The target was a DUF3253 domain-containing protein from Chelatococcus reniformis.

Target sequence: MTRLTGSAHHPCMARDETTSGQASAPDGARSGPPRPATAVAAQLEAAVFALIDRRGPGKTLDPTEVARAVGGMHPEGWGPLMQPLRRILAALAKDGRIVIYRKGKPIDPGDIRGIYRIGRAPPP

Starting minibinder sequence: QRYYSSRSEIRRFIYDNFDLSDKEIEEIVDTVEYILVEELGTPLKISEEELSIYPYQYIYNNQQ

Every structure and outcome you will meet here was predicted by computer, and none was measured.

## Step 1: Position 31

The first edit was threonine 31 to serine, and predicted binding surpassed that of the starting design. In the binder's second helix, threonine had rested against the target's Lys103 and Ile115. Serine, a methyl group smaller, kept only Ile115. The binder shifted, bringing its Gln57 onto target Thr64 and its Tyr60 onto target Gly79, so perhaps the smaller residue let it settle better. This became the baseline.

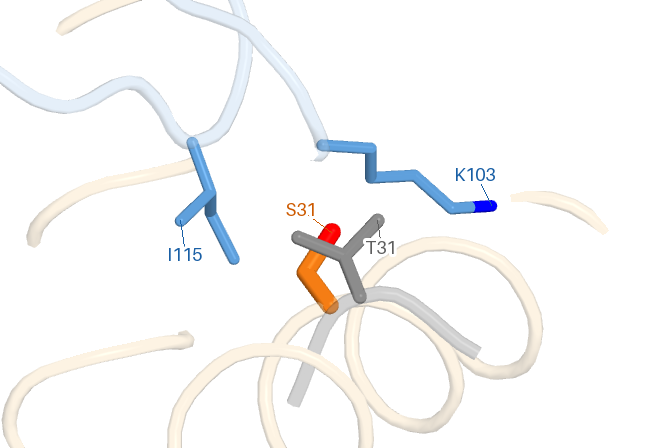
Threonine 31 to serine, with the old side chain in gray, the new in orange, and target Lys103 and Ile115 in blue. Each close-up shows one of several predicted models, with close polar atoms joined by dashes; a bond that most other predictions lack is treated as absent in the text.

## Step 2: Positions 39, 50 and 60

Next came glutamate 39 to lysine, glutamate 50 to leucine and tyrosine 60 to tryptophan. The result was a large loss in predicted binding relative to the baseline. The binder could no longer be placed reliably. Its Glu39 had contacted target Thr60 and Arg117, its Glu50 target Arg68, and its Tyr60 target Gly79 and Met82. A positive charge beside Arg117 was one suspect, though no edit was isolated.

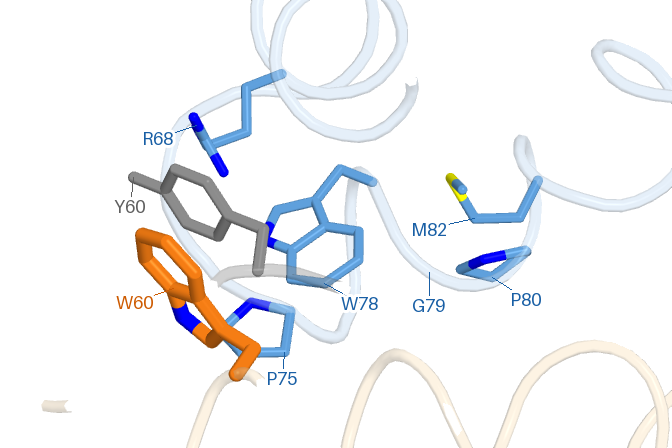
Tyrosine 60 to tryptophan, with target residues including Trp78, Gly79, Pro80 and Met82.

## Step 3: Positions 34 and 50

Versus the baseline, tyrosine 34 to phenylalanine with glutamate 50 to serine was predicted to bind about equally well. The ring still lay against target Lys103 and Gly104, while serine gave up the salt bridge to target Arg68. Neither the hydroxyl nor that bridge seemed essential, and neither edit was kept.

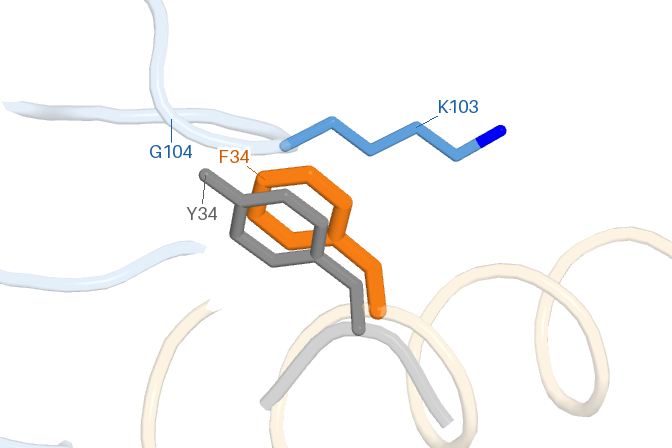
Tyrosine 34 to phenylalanine, with target Lys103 and Gly104.

## Step 4: Positions 16 and 61

With aspartate 16 to leucine and asparagine 61 to glycine, modelled binding surpassed the baseline's. Position 16 had no lasting contact either way. In the third helix, Asn61 had engaged target Arg86, Arg113, Gly114 and Tyr116, whereas glycine hydrogen-bonded to target Gln83 through its backbone. Binder Tyr60 also reached target Pro80, although other contacts lapsed. Removing a side chain may have let the helix fit more closely. Both edits were carried forward.

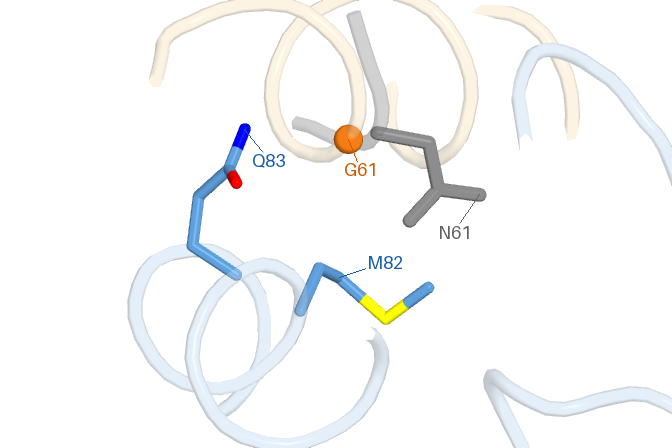
Asparagine 61 to glycine, with target Met82 and Gln83 and the old binder laid onto the new pose.

## Step 5: Positions 27 and 39

For glutamate 27 to phenylalanine with glutamate 39 to tyrosine, the prediction was a large loss in binding. No trustworthy arrangement emerged. Binder Glu27 had only grazed target Gly114, but Glu39 had held a hydrogen bond to target Thr60 and a salt bridge to Arg117. Losing that acid seemed the likelier cause.

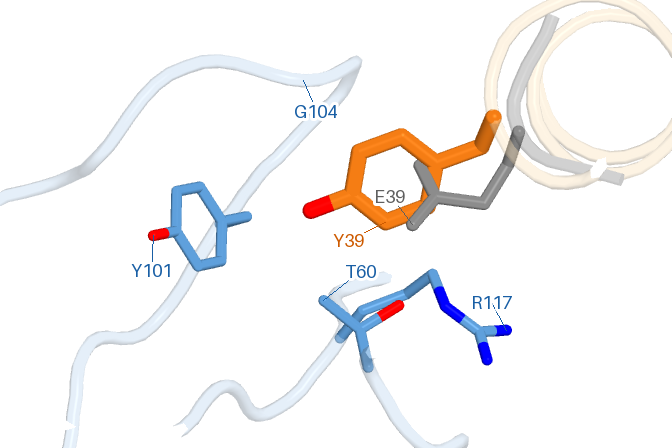
Glutamate 39 to tyrosine, with target Thr60, Tyr101, Gly104 and Arg117.

## Step 6: Positions 36, 42 and 56

Leucine 36 to valine, threonine 42 to lysine and tyrosine 56 to arginine gave a design expected to bind about as well as the baseline. The first two positions made no persistent contact, and arginine lay against target Pro75 and Trp78, as tyrosine had. The baseline stood.

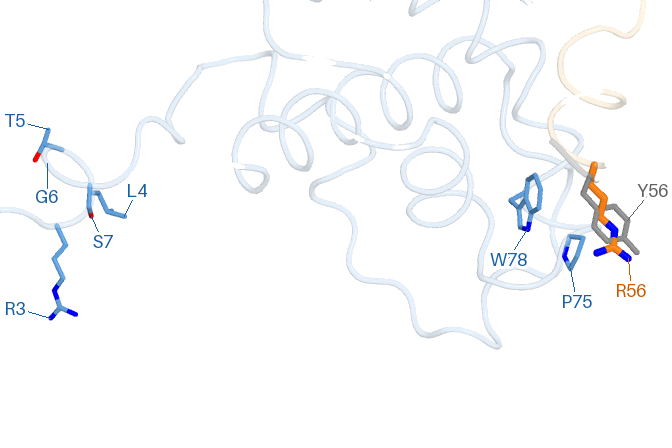
Tyrosine 56 to arginine, with target Pro75, Trp78 and Arg3 through Ser7.

## Step 7: Positions 7, 43 and 56

Tyrosine 56 to arginine returned, now with arginine 7 to leucine and proline 43 to glycine. Predicted binding exceeded the baseline's. Arg56 again met target Pro75 and Trp78, and the backbone of binder Gln63 gained a hydrogen bond to target Gln83. Positions 7 and 43 had no stable contacts, and no single edit could take the credit. All three were kept.

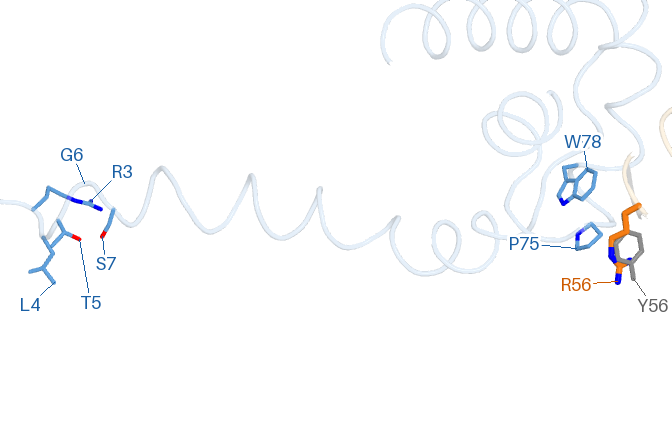
Tyrosine 56 to arginine, with target Arg3 through Ser7, Pro75 and Trp78.

## Step 8: Positions 54 and 63

Tyrosine 54 to alanine with glutamine 63 to isoleucine brought a large loss in computed binding. Alanine scarcely reached target Ile115, where the ring had rested, and Ile63 only brushed target Gln83 and Arg86, without the backbone hydrogen bond. Either the lost packing or the lost bond could have mattered.

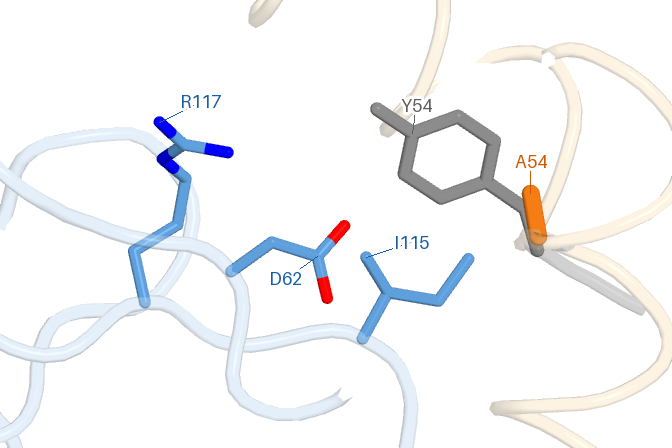
Tyrosine 54 to alanine, with target Asp62, Ile115 and Arg117.

## Step 9: Positions 54, 58 and 61

Now consider tyrosine 54 to tryptophan, tyrosine 58 to phenylalanine and glycine 61 to serine, all in the third helix. Versus the baseline, this was predicted to bind far worse. Both rings still met target Ile115, but binder Glu27 lost a salt bridge to target Arg113, and binder Gln63 its bond to target Gln83. Added bulk at 54 or 61 may have disturbed the fit.

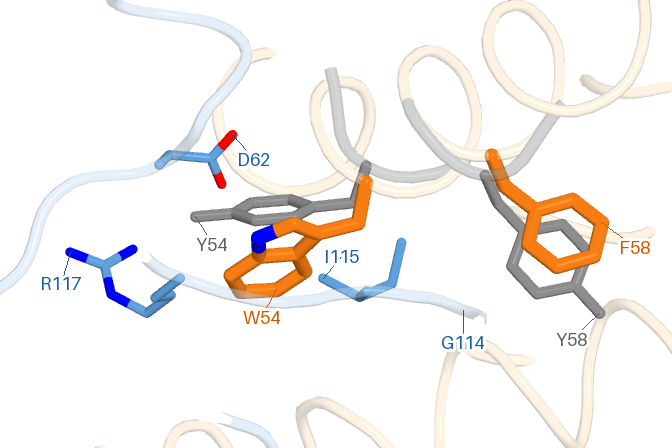
Tyrosine 54 to tryptophan and tyrosine 58 to phenylalanine, with target Asp62, Gly114, Ile115 and Arg117.

## Step 10: Position 36

With leucine 36 to valine alone, modelled binding trailed far behind the baseline's. Neither residue held onto the target, yet the binder shifted, and its Tyr60 and Gln63 lost backbone hydrogen bonds to target Gln83. Valine suits helices less well and may have altered the binder's internal packing. Recall that this edit was tolerated in step 6, so its surroundings apparently mattered.

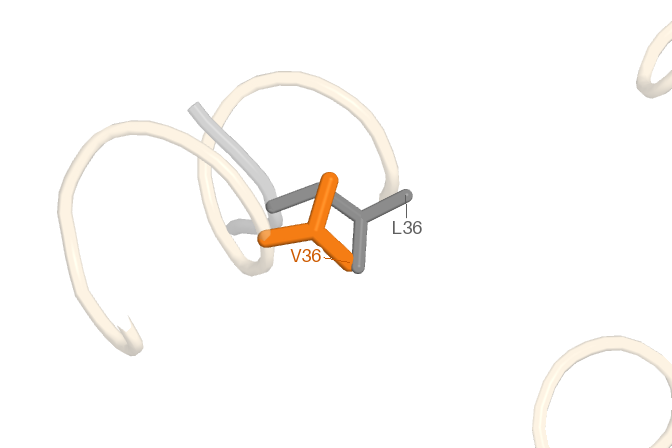
Leucine 36 to valine, with no target residue near enough to draw.

## Step 11: Position 19

For aspartate 19 to proline, the result was a predicted gain in binding over the baseline. The contacts offered no explanation, since this loop position made no lasting ones before or after. Proline restricts the backbone and may have steadied the loop. The edit was carried forward.

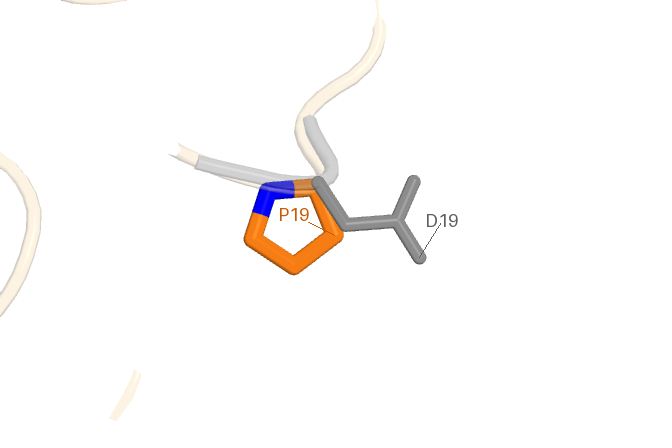
Aspartate 19 to proline, with no target residue near enough to draw.

## Step 12: Positions 27, 34 and 61

Glutamate 27 to serine, tyrosine 34 to phenylalanine and glycine 61 to lysine gave a design expected to bind far worse than the baseline. Its position on the target was unresolved. Since Phe34 had been tolerated earlier, suspicion fell on removing the acid paired with target Arg113, or on crowding target Gln83 with a long lysine.

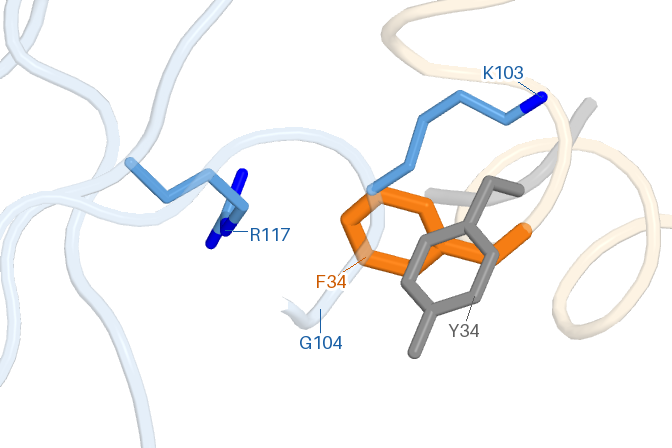
Tyrosine 34 to phenylalanine, laid onto the earlier design's pose, with target Lys103, Gly104 and Arg117.

## Step 13: Position 28

After isoleucine 28 to valine, predicted binding trailed the baseline's. Valine actually sat against target Ile115, which isoleucine had only skimmed. But binder Gln57 lost its hydrogen bond to the backbone of target Gly114, and binder Tyr60 left target Pro80. A closer second helix may have come at the third helix's expense.

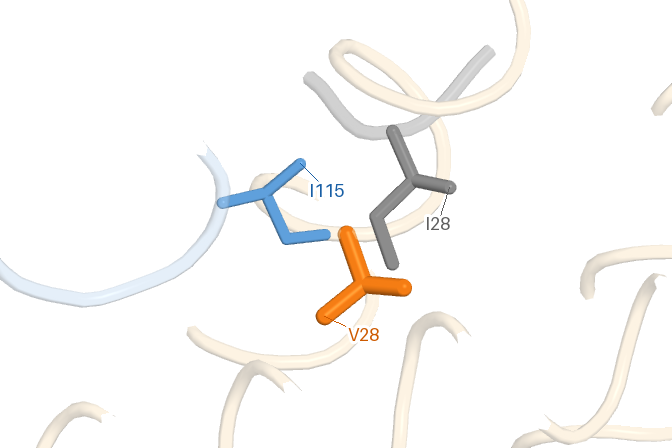
Isoleucine 28 to valine, with target Ile115.

## Step 14: Position 54

Tyrosine 54 to methionine produced a large loss in computed binding. Methionine still touched target Ile115, and new contacts appeared elsewhere, but the same links to target Gly114 and Pro80 disappeared. Being hydrophobic was apparently not enough, and the ring's flat, rigid shape may have helped seat the helix.

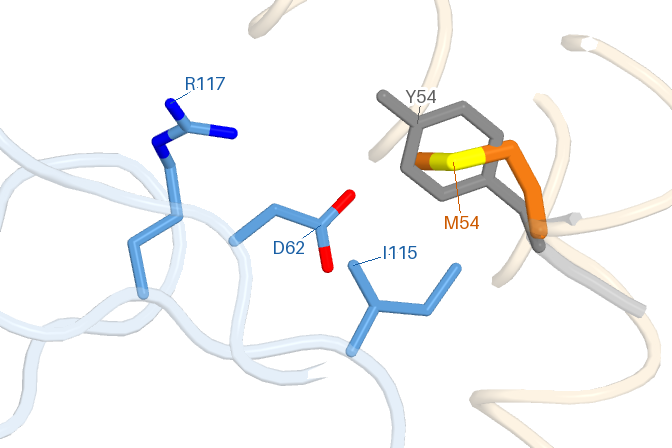
Tyrosine 54 to methionine, with target Asp62, Ile115 and Arg117.

## Step 15: Position 56

Versus the baseline, the arginine 56 to phenylalanine variant was predicted to bind about equally well. Like tyrosine and arginine, phenylalanine leaned on target Pro75 and Trp78, suggesting that this patch needed a surface to pack against more than a charge. Arginine stayed.

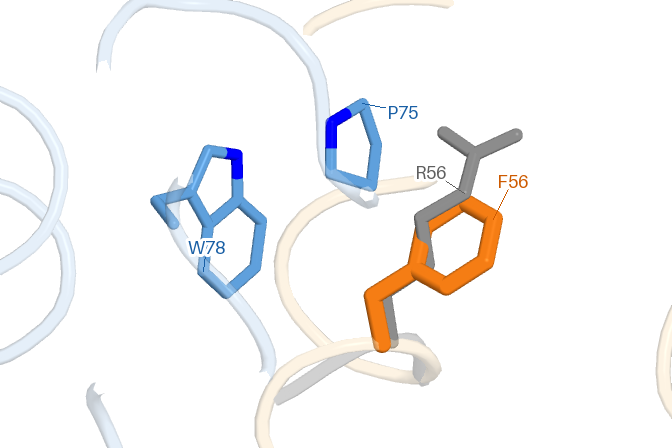
Arginine 56 to phenylalanine, with target Pro75 and Trp78.

## Step 16: Position 31

With serine 31 to asparagine, modelled binding resembled the baseline's. Asparagine kept target Ile115 and added target Lys103, which binder Asp30 now touched too. The extra contacts brought no evident benefit, and serine stayed.

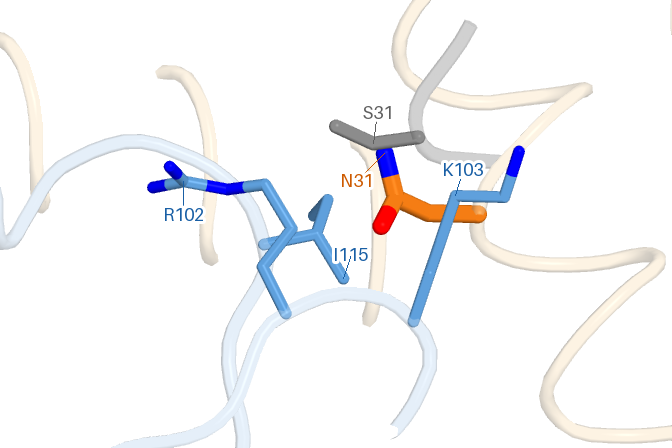
Serine 31 to asparagine, with target Arg102, Lys103 and Ile115.

## Step 17: Positions 34, 35 and 63

For tyrosine 34 to glutamate, isoleucine 35 to phenylalanine and glutamine 63 to aspartate, the result was a large predicted loss in binding. There was no dependable structure to inspect. Tyr34 had covered target Lys103 and Gly104, Ile35 had met target Arg117, and Gln63 had bonded to target Gln83. Losing the ring or crowding Arg117 might have been responsible, but the edits could not be separated.

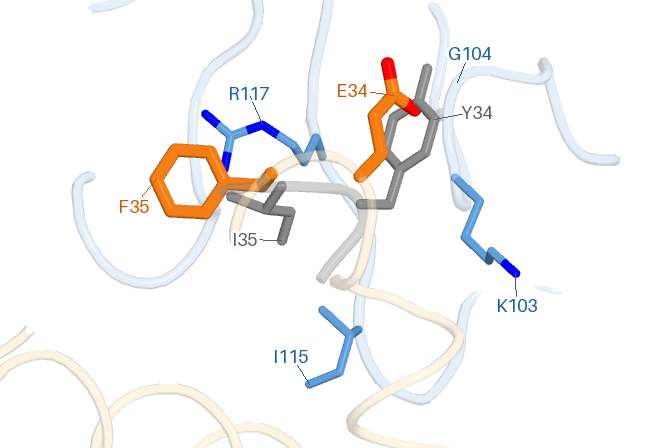
Tyrosine 34 to glutamate and isoleucine 35 to phenylalanine, laid onto the earlier design's pose, with target Lys103, Gly104, Ile115 and Arg117.

## Step 18: Positions 10, 42 and 55

Isoleucine 10 to methionine, threonine 42 to serine and proline 55 to threonine gave a design expected to bind much like the baseline. None of these positions consistently touched the target. Elsewhere, new contacts with target Asp62, Pro63 and Ile115 perhaps offset the one lost with Pro80. The edits were not kept.

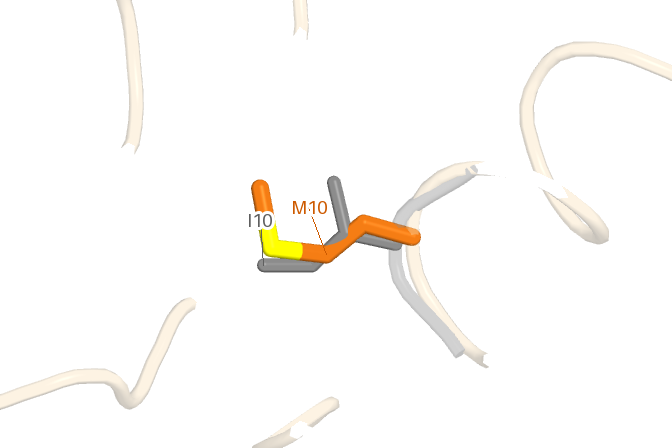
Isoleucine 10 to methionine, with no target residue near enough to draw.

## Step 19: Positions 31 and 52

With serine 31 to aspartate and serine 52 to isoleucine, predicted binding fell far short of the baseline's. Asp31 formed a salt bridge with target Arg102, and Ile52 grazed target Leu4 and Pro75. Once again, though, binder Gln57 lost its bond to target Gly114 and binder Tyr60 left target Pro80, which may have outweighed the new charge pair.

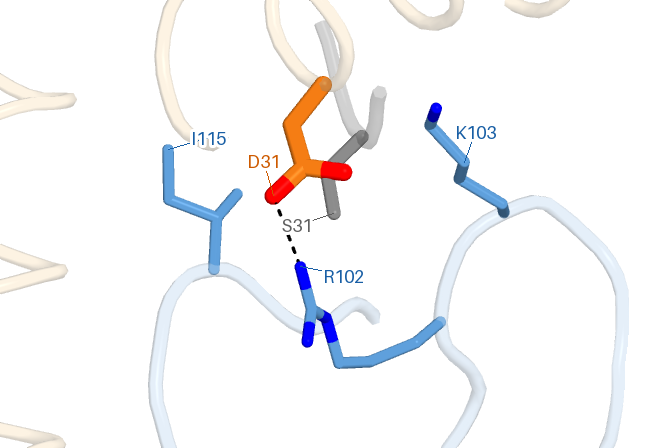
Serine 31 to aspartate, with target Arg102, Lys103 and Ile115.

## The design and its lessons

The best design came from step 11 and was predicted to bind far better than the start. It carried arginine 7 to leucine, aspartate 16 to leucine, aspartate 19 to proline, threonine 31 to serine, proline 43 to glycine, tyrosine 56 to arginine and asparagine 61 to glycine.

Final sequence: QRYYSSLSEIRRFIYLNFPLSDKEIEEIVDSVEYILVEELGTGLKISEEELSIYPRQYIYGNQQ

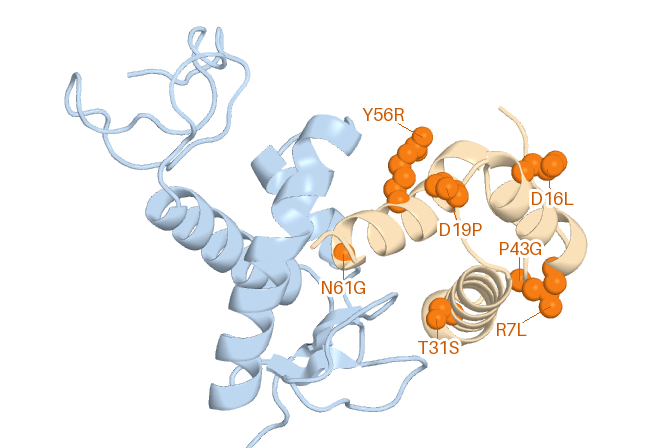
The whole final complex, with the target in pale blue, the binder in pale orange and side chains that differ from the start as orange spheres.

So what did this target want? On the binder's second helix, the predictions favored acids at 27 and 39, facing target Arg113 and Arg117. Between them, they favored a neutral serine or asparagine at 31, an aromatic ring at 34 over target Lys103 and Gly104, and isoleucine at 35 against target Arg117. Of these positions, only 31 was edited alone.

On the third helix, they favored tyrosines at 54 and 58 against target Ile115, with the clearest evidence at 54. They also favored a large side chain at 56 against target Pro75 and Trp78, and designs with glycine at 61 beside target Gln83. Binder Ile53, Gln57 and Tyr60 completed that face, and losing Gln57's hydrogen bond to target Gly114 repeatedly accompanied weaker predicted binding.

The predictions argued against replacing those two acids or Tyr54, adding bulk at 61, and shortening 28 or 36 to valine. They also warned against gaining a new contact at the cost of the backbone hydrogen bonds already in place.